Our target was an HNH endonuclease, with this sequence: MTAGREDETGGPISGGPIDFDRLAVIRERFATDDRFTEVNDQPSFAPERLVCQYDRRLYPDRVQSARLEIVWFESGDFSLHYHETHETGAFNHRWDRHPSGHNTRDHIHPGPEAPTPGDDTTHPTDWRDVLSMALSEIDDRQRGFWIR

The minibinder we started from was: MIKEILAEILAIVEEKAKESKFKNQIRIKAYQIVAASEALDKEAFDKAAAEMEKLAADYAKKYPDFGKDFEEIKKLIEELKKEFEELLKAN

Computed backbone of the complex, before any changes:
């Protein structure tokens, strides 16, 4: 599903100008977080998103890699995309705030396939709480591989 | 019983600790303990358990209010070691 994968990036879905200052603050915060082995702007010369690679020690061997991609707009809109590469497939989950034809402004596209339309929800107002919510849900998923 | 004891340690850390870095470090050690126990790898188990205790001890030095929680975690690590020895005997 080529269209679904493009939707998963969050990049073409526009909330207007990218909030470069917000992404820079997030990058600084996440760069010292032991959950991540790499935190990089993409593209590096004109960053539109932040790509955070998870430490593989948080996952069993069958999960080959995992990352969180973050897009934030000056409007306060955002897209968070969590992706795992498995030996036999992938897991994709998104948390979104942006206008949508099928969902409320706040919605998720739940794993493992991140389908469109997603599920309506209400995300926290504060950007710090949004990230904490997403990181906590990912932490819970990681724990579930080991300690159910 | 190893996973149940680890779940208890993780619950204490999640509820009582403030630094996400420390929480993540403890989680990694817990998962290493799970892997070592499933592999019956005593060397890996002992190493991960010792590192978990050191992490908790260092955190309690930085944040004295965590001292009681550290003492509880130490007890749980001792229980982990006993459970693993029983697992080794059974296999």
């Amino acid at each position: 599903m080529t269209a679904g994968r493009e939707d998963e990036t969050g990049g073409p879905i526009s909330g207007g100008p990218i909030d470069f200052d917000r992404l820079a603050v997030i990058r600084e915060r996440f760069a010292t977080d032991d959950r991540f082995t790499e935190v990089n702007d993409q593209p590096s010369f004109a960053p539109e998103r932040l790509v955070c690679q998870y430490d593989r020690r948080l996952y069993p061997d069958r999960v080959q890699s995992a990352r969180l991609e973050i897009v934030w707009f000056e409007s306060g809109d955002f897209s968070l995309h969590y992706h795992e590469t498995h030996e036999t497939g992938a897991f994709n989950h998104r948390w979104d705030r942006h206008p949508s034809g099928h969902n409320t402004r706040d919605h998720i596209h739940p794993g493992p396939e991140a389908p469109t339309p997603g599920d309506d929800t209400t995300h926290p107002t504060d950007w710090r709480d949004v990230l904490s919510m997403a990181l906590s849900e990912i932490d819970d998923r990681q724990r579930g591989f080991w300690i159910r | 019983m190893i996973k149940e004891i680890l779940a208890e340690i993780l619950a204490i850390v999640e509820e009582k600790a403030k630094e996400s870095k420390f929480k993540n470090q403890i989680r990694i050690k817990a998962y290493q303990i799970v892997a070592a126990s499933e592999a019956l790898d005593k060397e890996a188990f002992d190493k991960a358990a010792a590192e978990m205790e050191k992490l908790a001890a260092d955190y309690a030095k930085k944040y004295p209010d965590f001292g009681k929680d550290f003492e509880e975690i130490k007890k749980l690590i001792e229980e982990l070691k006993k459970e693993f020895e029983e697992l080794l005997k059974a296999n």

Every structure and every verdict on binding here came from a computed prediction, and none from a measurement.

We began with R27K, on the binder's second helix. Following this replacement, the complex showed improved predicted binding over the start. R27 had packed against the target's D139, formed a salt bridge with it, and hydrogen-bonded to its backbone and to the target's Q142. Lysine kept only the salt bridge, and the binder's I28 lost contact with the target's L58, so the contacts did not explain the gain. This mutant became the reference, the best design so far and the basis for the next replacement.

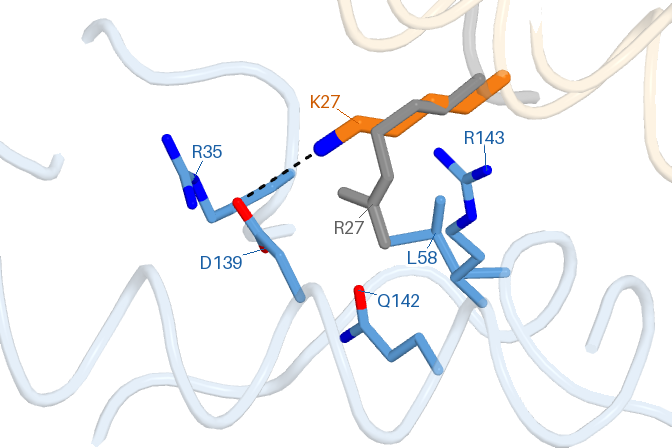
R27K beside target residues D139 and Q142, with the old side chain in gray, the new one in orange and the target's residues in blue. Here and below, any dashes link polar atoms that lie close in one sampled model; some don't hold up in repeat predictions, and the text doesn't count them.

N24T, on the same helix, was predicted to render the binder more potent than the reference. Threonine lay against the target's loop residues D34 and R35, as asparagine had, but without the hydrogen bond to the D34 backbone. Meanwhile, the binder's I28 regained the target's L58, and that restored hydrophobic contact may have outweighed the lost bond. N24T was carried forward with R27K.

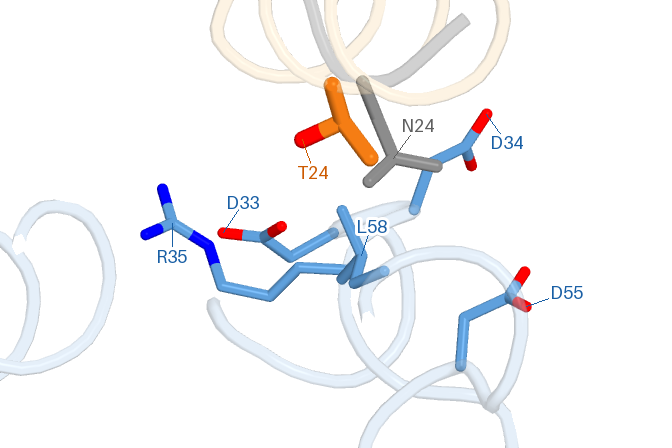
N24T with target residues D33, D34, R35 and L58.

For Y31F, also on helix 2, the computed verdict was a setback. Both rings rested against the target's L58, R143 and W146, so the contacts offered no explanation. Since only the hydroxyl had been removed, it presumably contributed something, and we kept tyrosine.

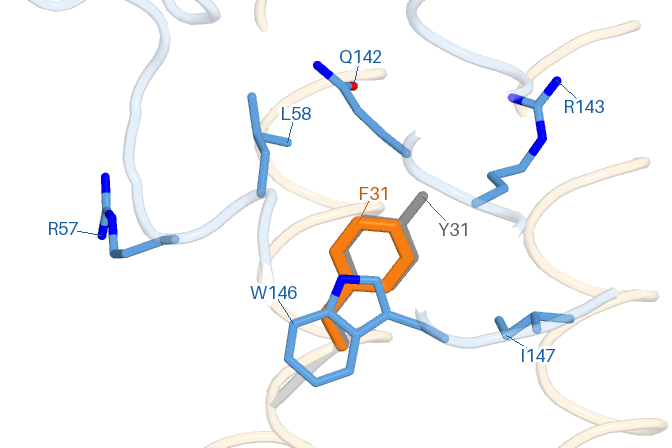
Y31F with target residues L58, R143 and W146.

Relative to the reference, L10A on helix 1 seemed to strongly disfavor complex formation in the model. Leucine had only grazed the target's R143 and I147. Alanine made no lasting contact, and the binder's K3 lost its hydrogen bond to the backbone of the target's W146. Perhaps the larger hydrophobic side chain had helped hold helix 1 in position.

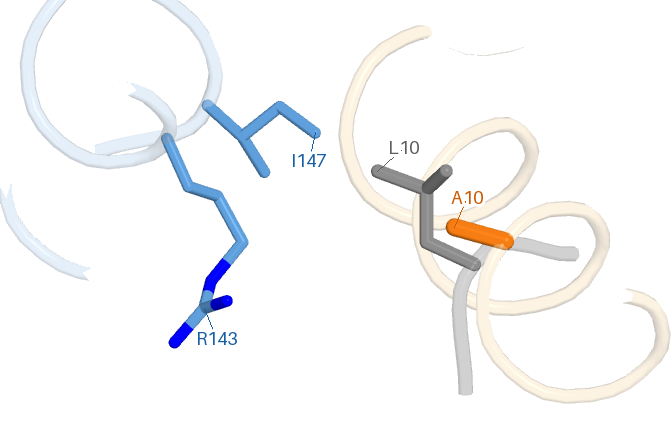
L10A with target residues R143 and I147.

Upon Y31I, the complex was predicted to form far less readily. Where tyrosine had fitted against the target's L58, R143 and W146, the mutant could not be placed reliably at all. A short, branched side chain was probably a poor substitute for a broad ring.

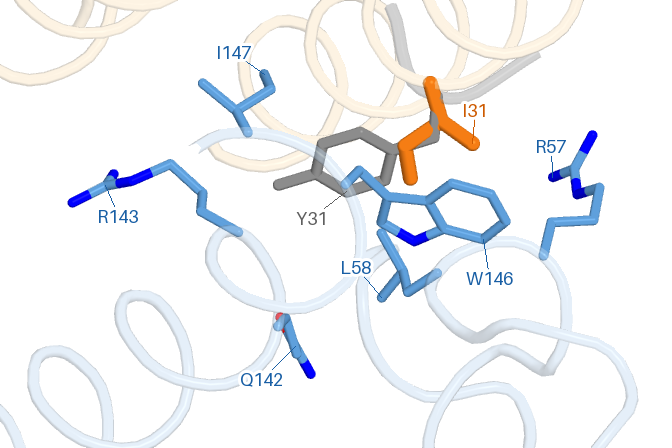
Y31I with target residues L58, R143 and W146.

Following I28Q, on helix 2, modelled binding was severely impaired. Isoleucine had leaned on the target's R57 and L58, whereas glutamine gave no dependable bound arrangement. A leucine and the hydrocarbon stem of an arginine offer a greasy surface, which likely made a polar amide costly to bury.

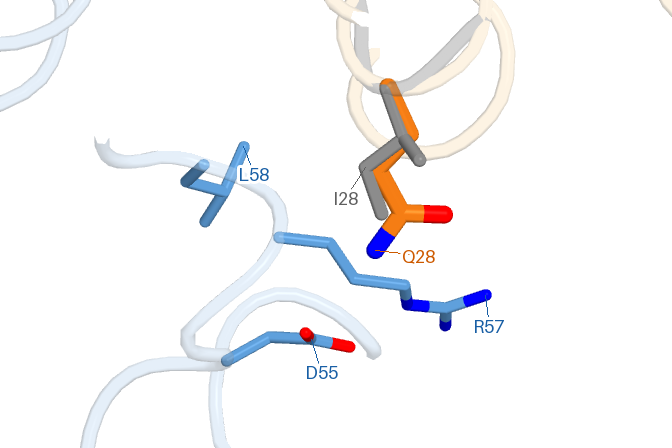
I28Q, laid onto the earlier design's pose, with target residues D55, R57 and L58.

Y31M was expected to leave the binder far less potent than the reference. Tyrosine's packing on the target's L58, R143 and W146 gave way to an uncertain placement. Methionine is hydrophobic and flexible, so this suggested that the site needed the shape of an aromatic ring as well as a nonpolar partner.

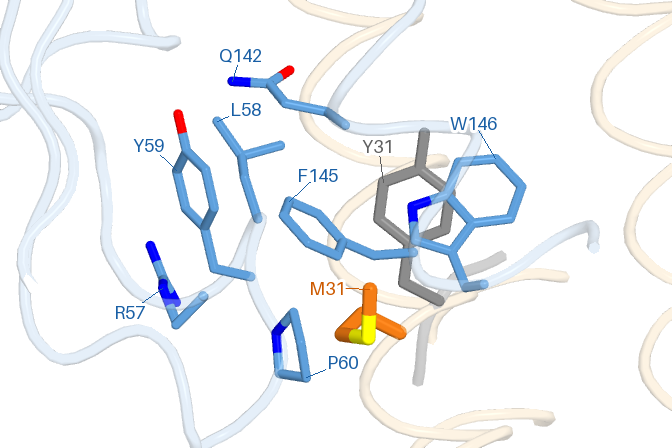
Y31M with target residues including R57, L58, F145 and W146.

The prediction for L6K, on helix 1, amounted to a large setback. Leucine had brushed the target's I147, while lysine found no steady partner, and the binder shifted. Its L10 now met I147, and its E14 packed against the target's R143 and formed a salt bridge with it. But the binder's K3 lost its hydrogen bond, and its K21 and T24 came away from the target's D34. The new contacts apparently could not pay for the old ones, and the reference still carried just R27K and N24T.

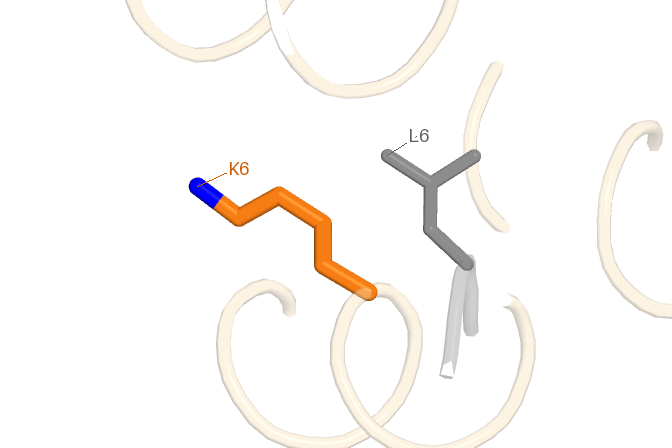
L6K, with the old binder laid onto the new pose and no target residue near enough to be drawn.

Relative to the reference, A11D on helix 1 appeared to favor complex formation in the prediction. Alanine had made no consistent contact. Aspartate formed a salt bridge with the target's R143, and the binder's neighboring L10 now packed on that same arginine. Plausibly the pair served both parts of it, the acid meeting its charged tip and the leucine its nonpolar stem. This mutant became the new reference.

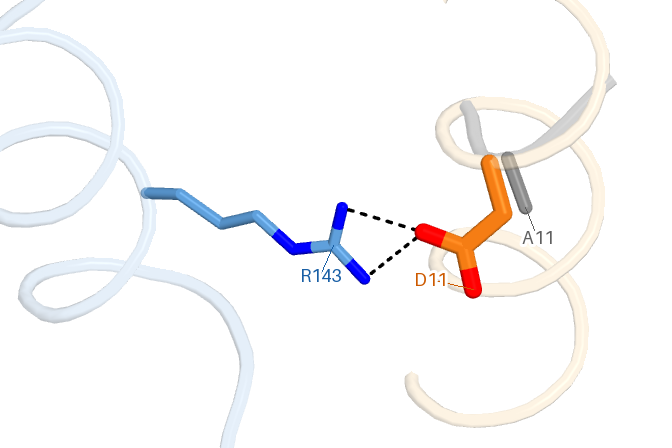
A11D with target residue R143.

Upon V34Y, on helix 2, the modelled complex formed much less readily. Valine had sat against the target's W146. Tyrosine reached the target's I147 as well, but the binder's K3 no longer bonded to the W146 backbone. The bulky ring may have crowded this corner of the interface.

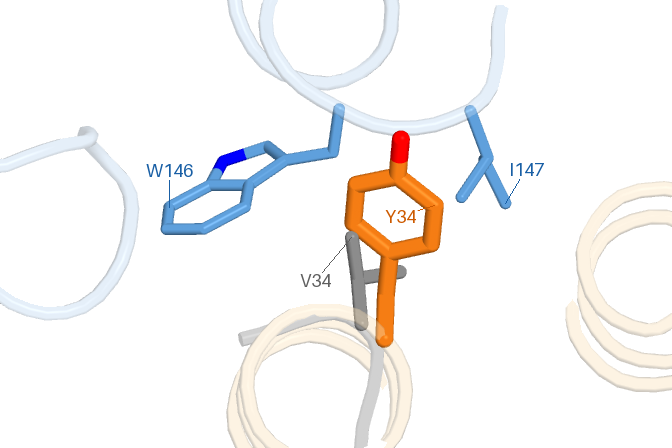
V34Y with target residues W146 and I147.

Following Q25L, also on helix 2, predicted binding fell sharply. Glutamine had only skimmed the target's D34, yet the leucine mutant had no trustworthy bound position. A hydrophobic group may have been ill suited to that acidic loop, although so faint a contact did not account for so large an effect.

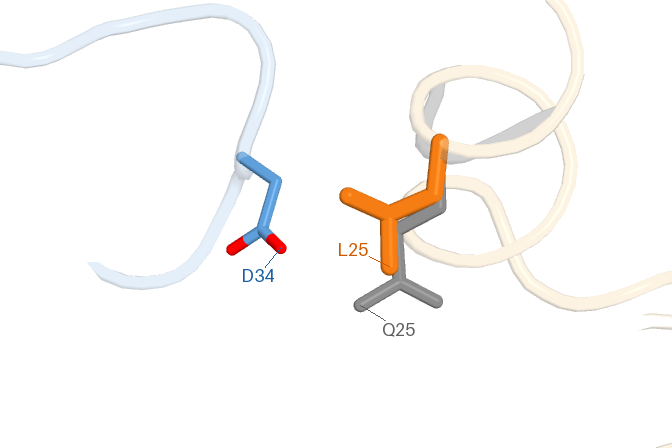
Q25L, laid onto the earlier design's pose, with target residue D34.

L10Q was computed to make the binder much less potent than the reference. Glutamine traded leucine's packing on the target's R143 for a hydrogen bond to it, and the binder's S20 lost its hydrogen bonds to the target's D33 and R35. Together with L10A, this suggested that position 10 needed both size and hydrophobic character.

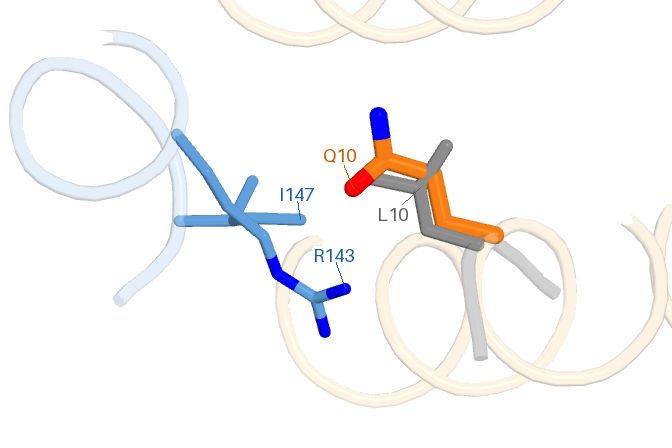
L10Q with target residues R143 and I147.

For K3V, on helix 1, the predicted result was a neutral change. Valine gave up lysine's hydrogen bond to the backbone of the target's W146 and only lightly touched W146 and I147. The binder's L10 also let go of the target's R143, and its S20 of the target's D33. We kept K3, but its bond appeared dispensable, so losing that bond alone was unlikely to explain the large drops with L10A, L6K and V34Y.

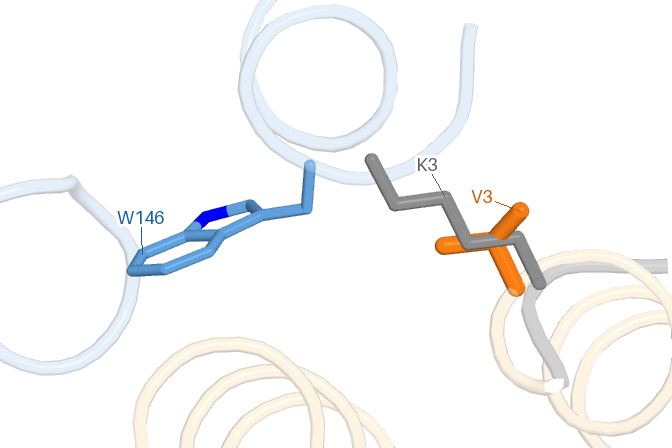
K3V with target residue W146.

Relative to the reference, T24Q seemed to disfavor the modelled complex. Both side chains packed against the target's D34 and R35, so the contacts left the difference unexplained. Threonine had now outranked both asparagine and glutamine, perhaps because a compact, branched residue fitted this loop better than an amide did.

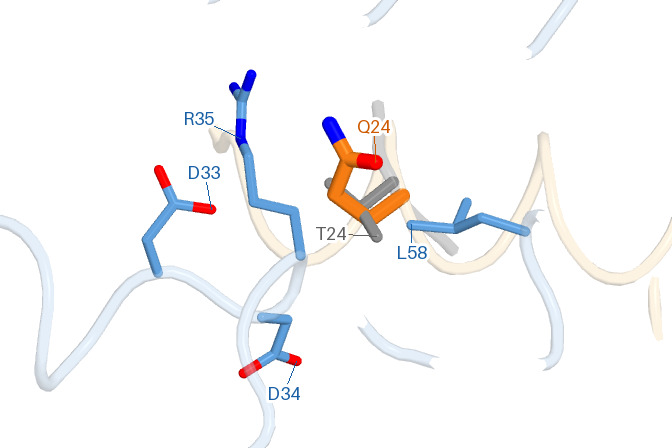
T24Q with target residues D33, D34 and R35.

Upon V34F, the complex was expected to form far less readily. Phenylalanine kept valine's contact with the target's W146 and added I147, which the binder's L6 now also packed against, while K3 lost its hydrogen bond. The resemblance to V34Y pointed to the bulk of the ring, with or without a hydroxyl, as the likely trouble.

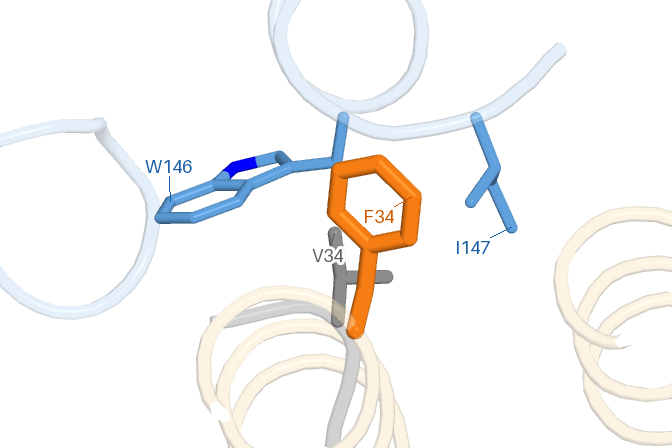
V34F with target residues W146 and I147.

Following Y31I, this time in the reference carrying A11D, predicted binding was again greatly impaired. Isoleucine retained tyrosine's contacts with the target's L58 and W146 but lost R143. The binder's K27 gained packing on L58 and a hydrogen bond to the target's Q142, while its I28 left L58, and its K3 and V34 both lost their hold on W146. The ring therefore seemed to help seat the surrounding residues too.

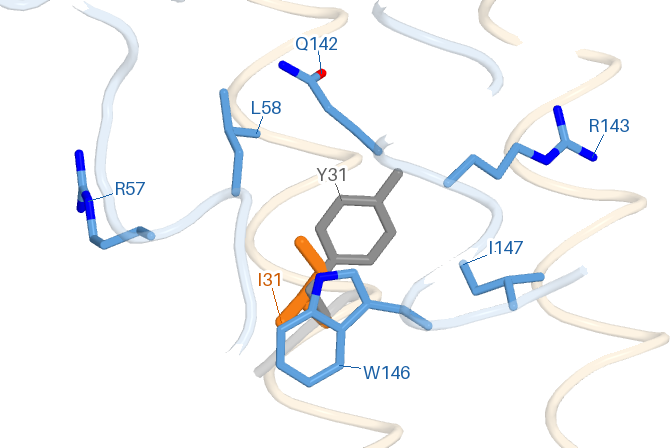
Y31I with target residues L58, Q142, R143 and W146.

The best design overall combined R27K, N24T and A11D. It ranked far above the start in predicted binding, and its interface was modelled with confidence.

Its sequence was: MIKEILAEILDIVEEKAKESKFKTQIKIKAYQIVAASEALDKEAFDKAAAEMEKLAADYAKKYPDFGKDFEEIKKLIEELKKEFEELLKAN

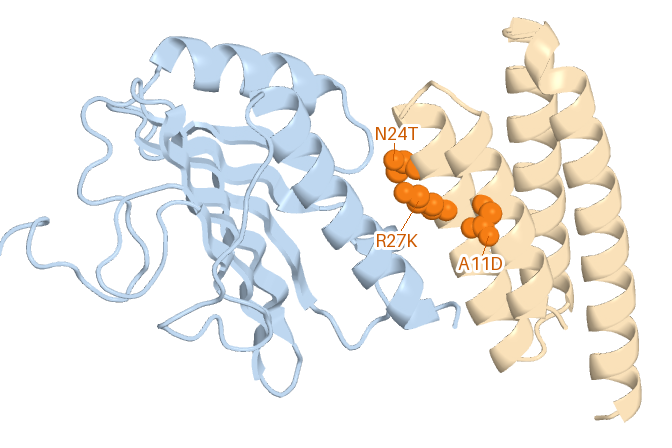
The whole final complex, with the target in pale blue, the binder in pale orange and the side chains that differ from the start as orange spheres.

So what did this target want from a binder? The predictions favored a hydrophobic strip along the binder's second helix: isoleucine at 28 against the target's R57 and L58, tyrosine at 31 across L58, R143 and W146, and a small valine at 34 against W146. Around that strip they favored complementary charges, with lysine at 27 facing the target's D139 and aspartate at 11 facing R143. The target's loop from D33 to R35 was met by the binder's S20, K21 and a compact threonine at 24, though the first two were never varied. On helix 1, leucines were preferred at 6 and 10, while position 3 accepted either lysine or valine.

The predictions argued against removing the ring or even the hydroxyl at binder position 31, putting an aromatic ring at 34, and placing glutamine at 10, 24 or 28. They also warned against treating lightly touching positions as free to change, since lysine at 6, alanine at 10 and leucine at 25 each carried a large computed cost.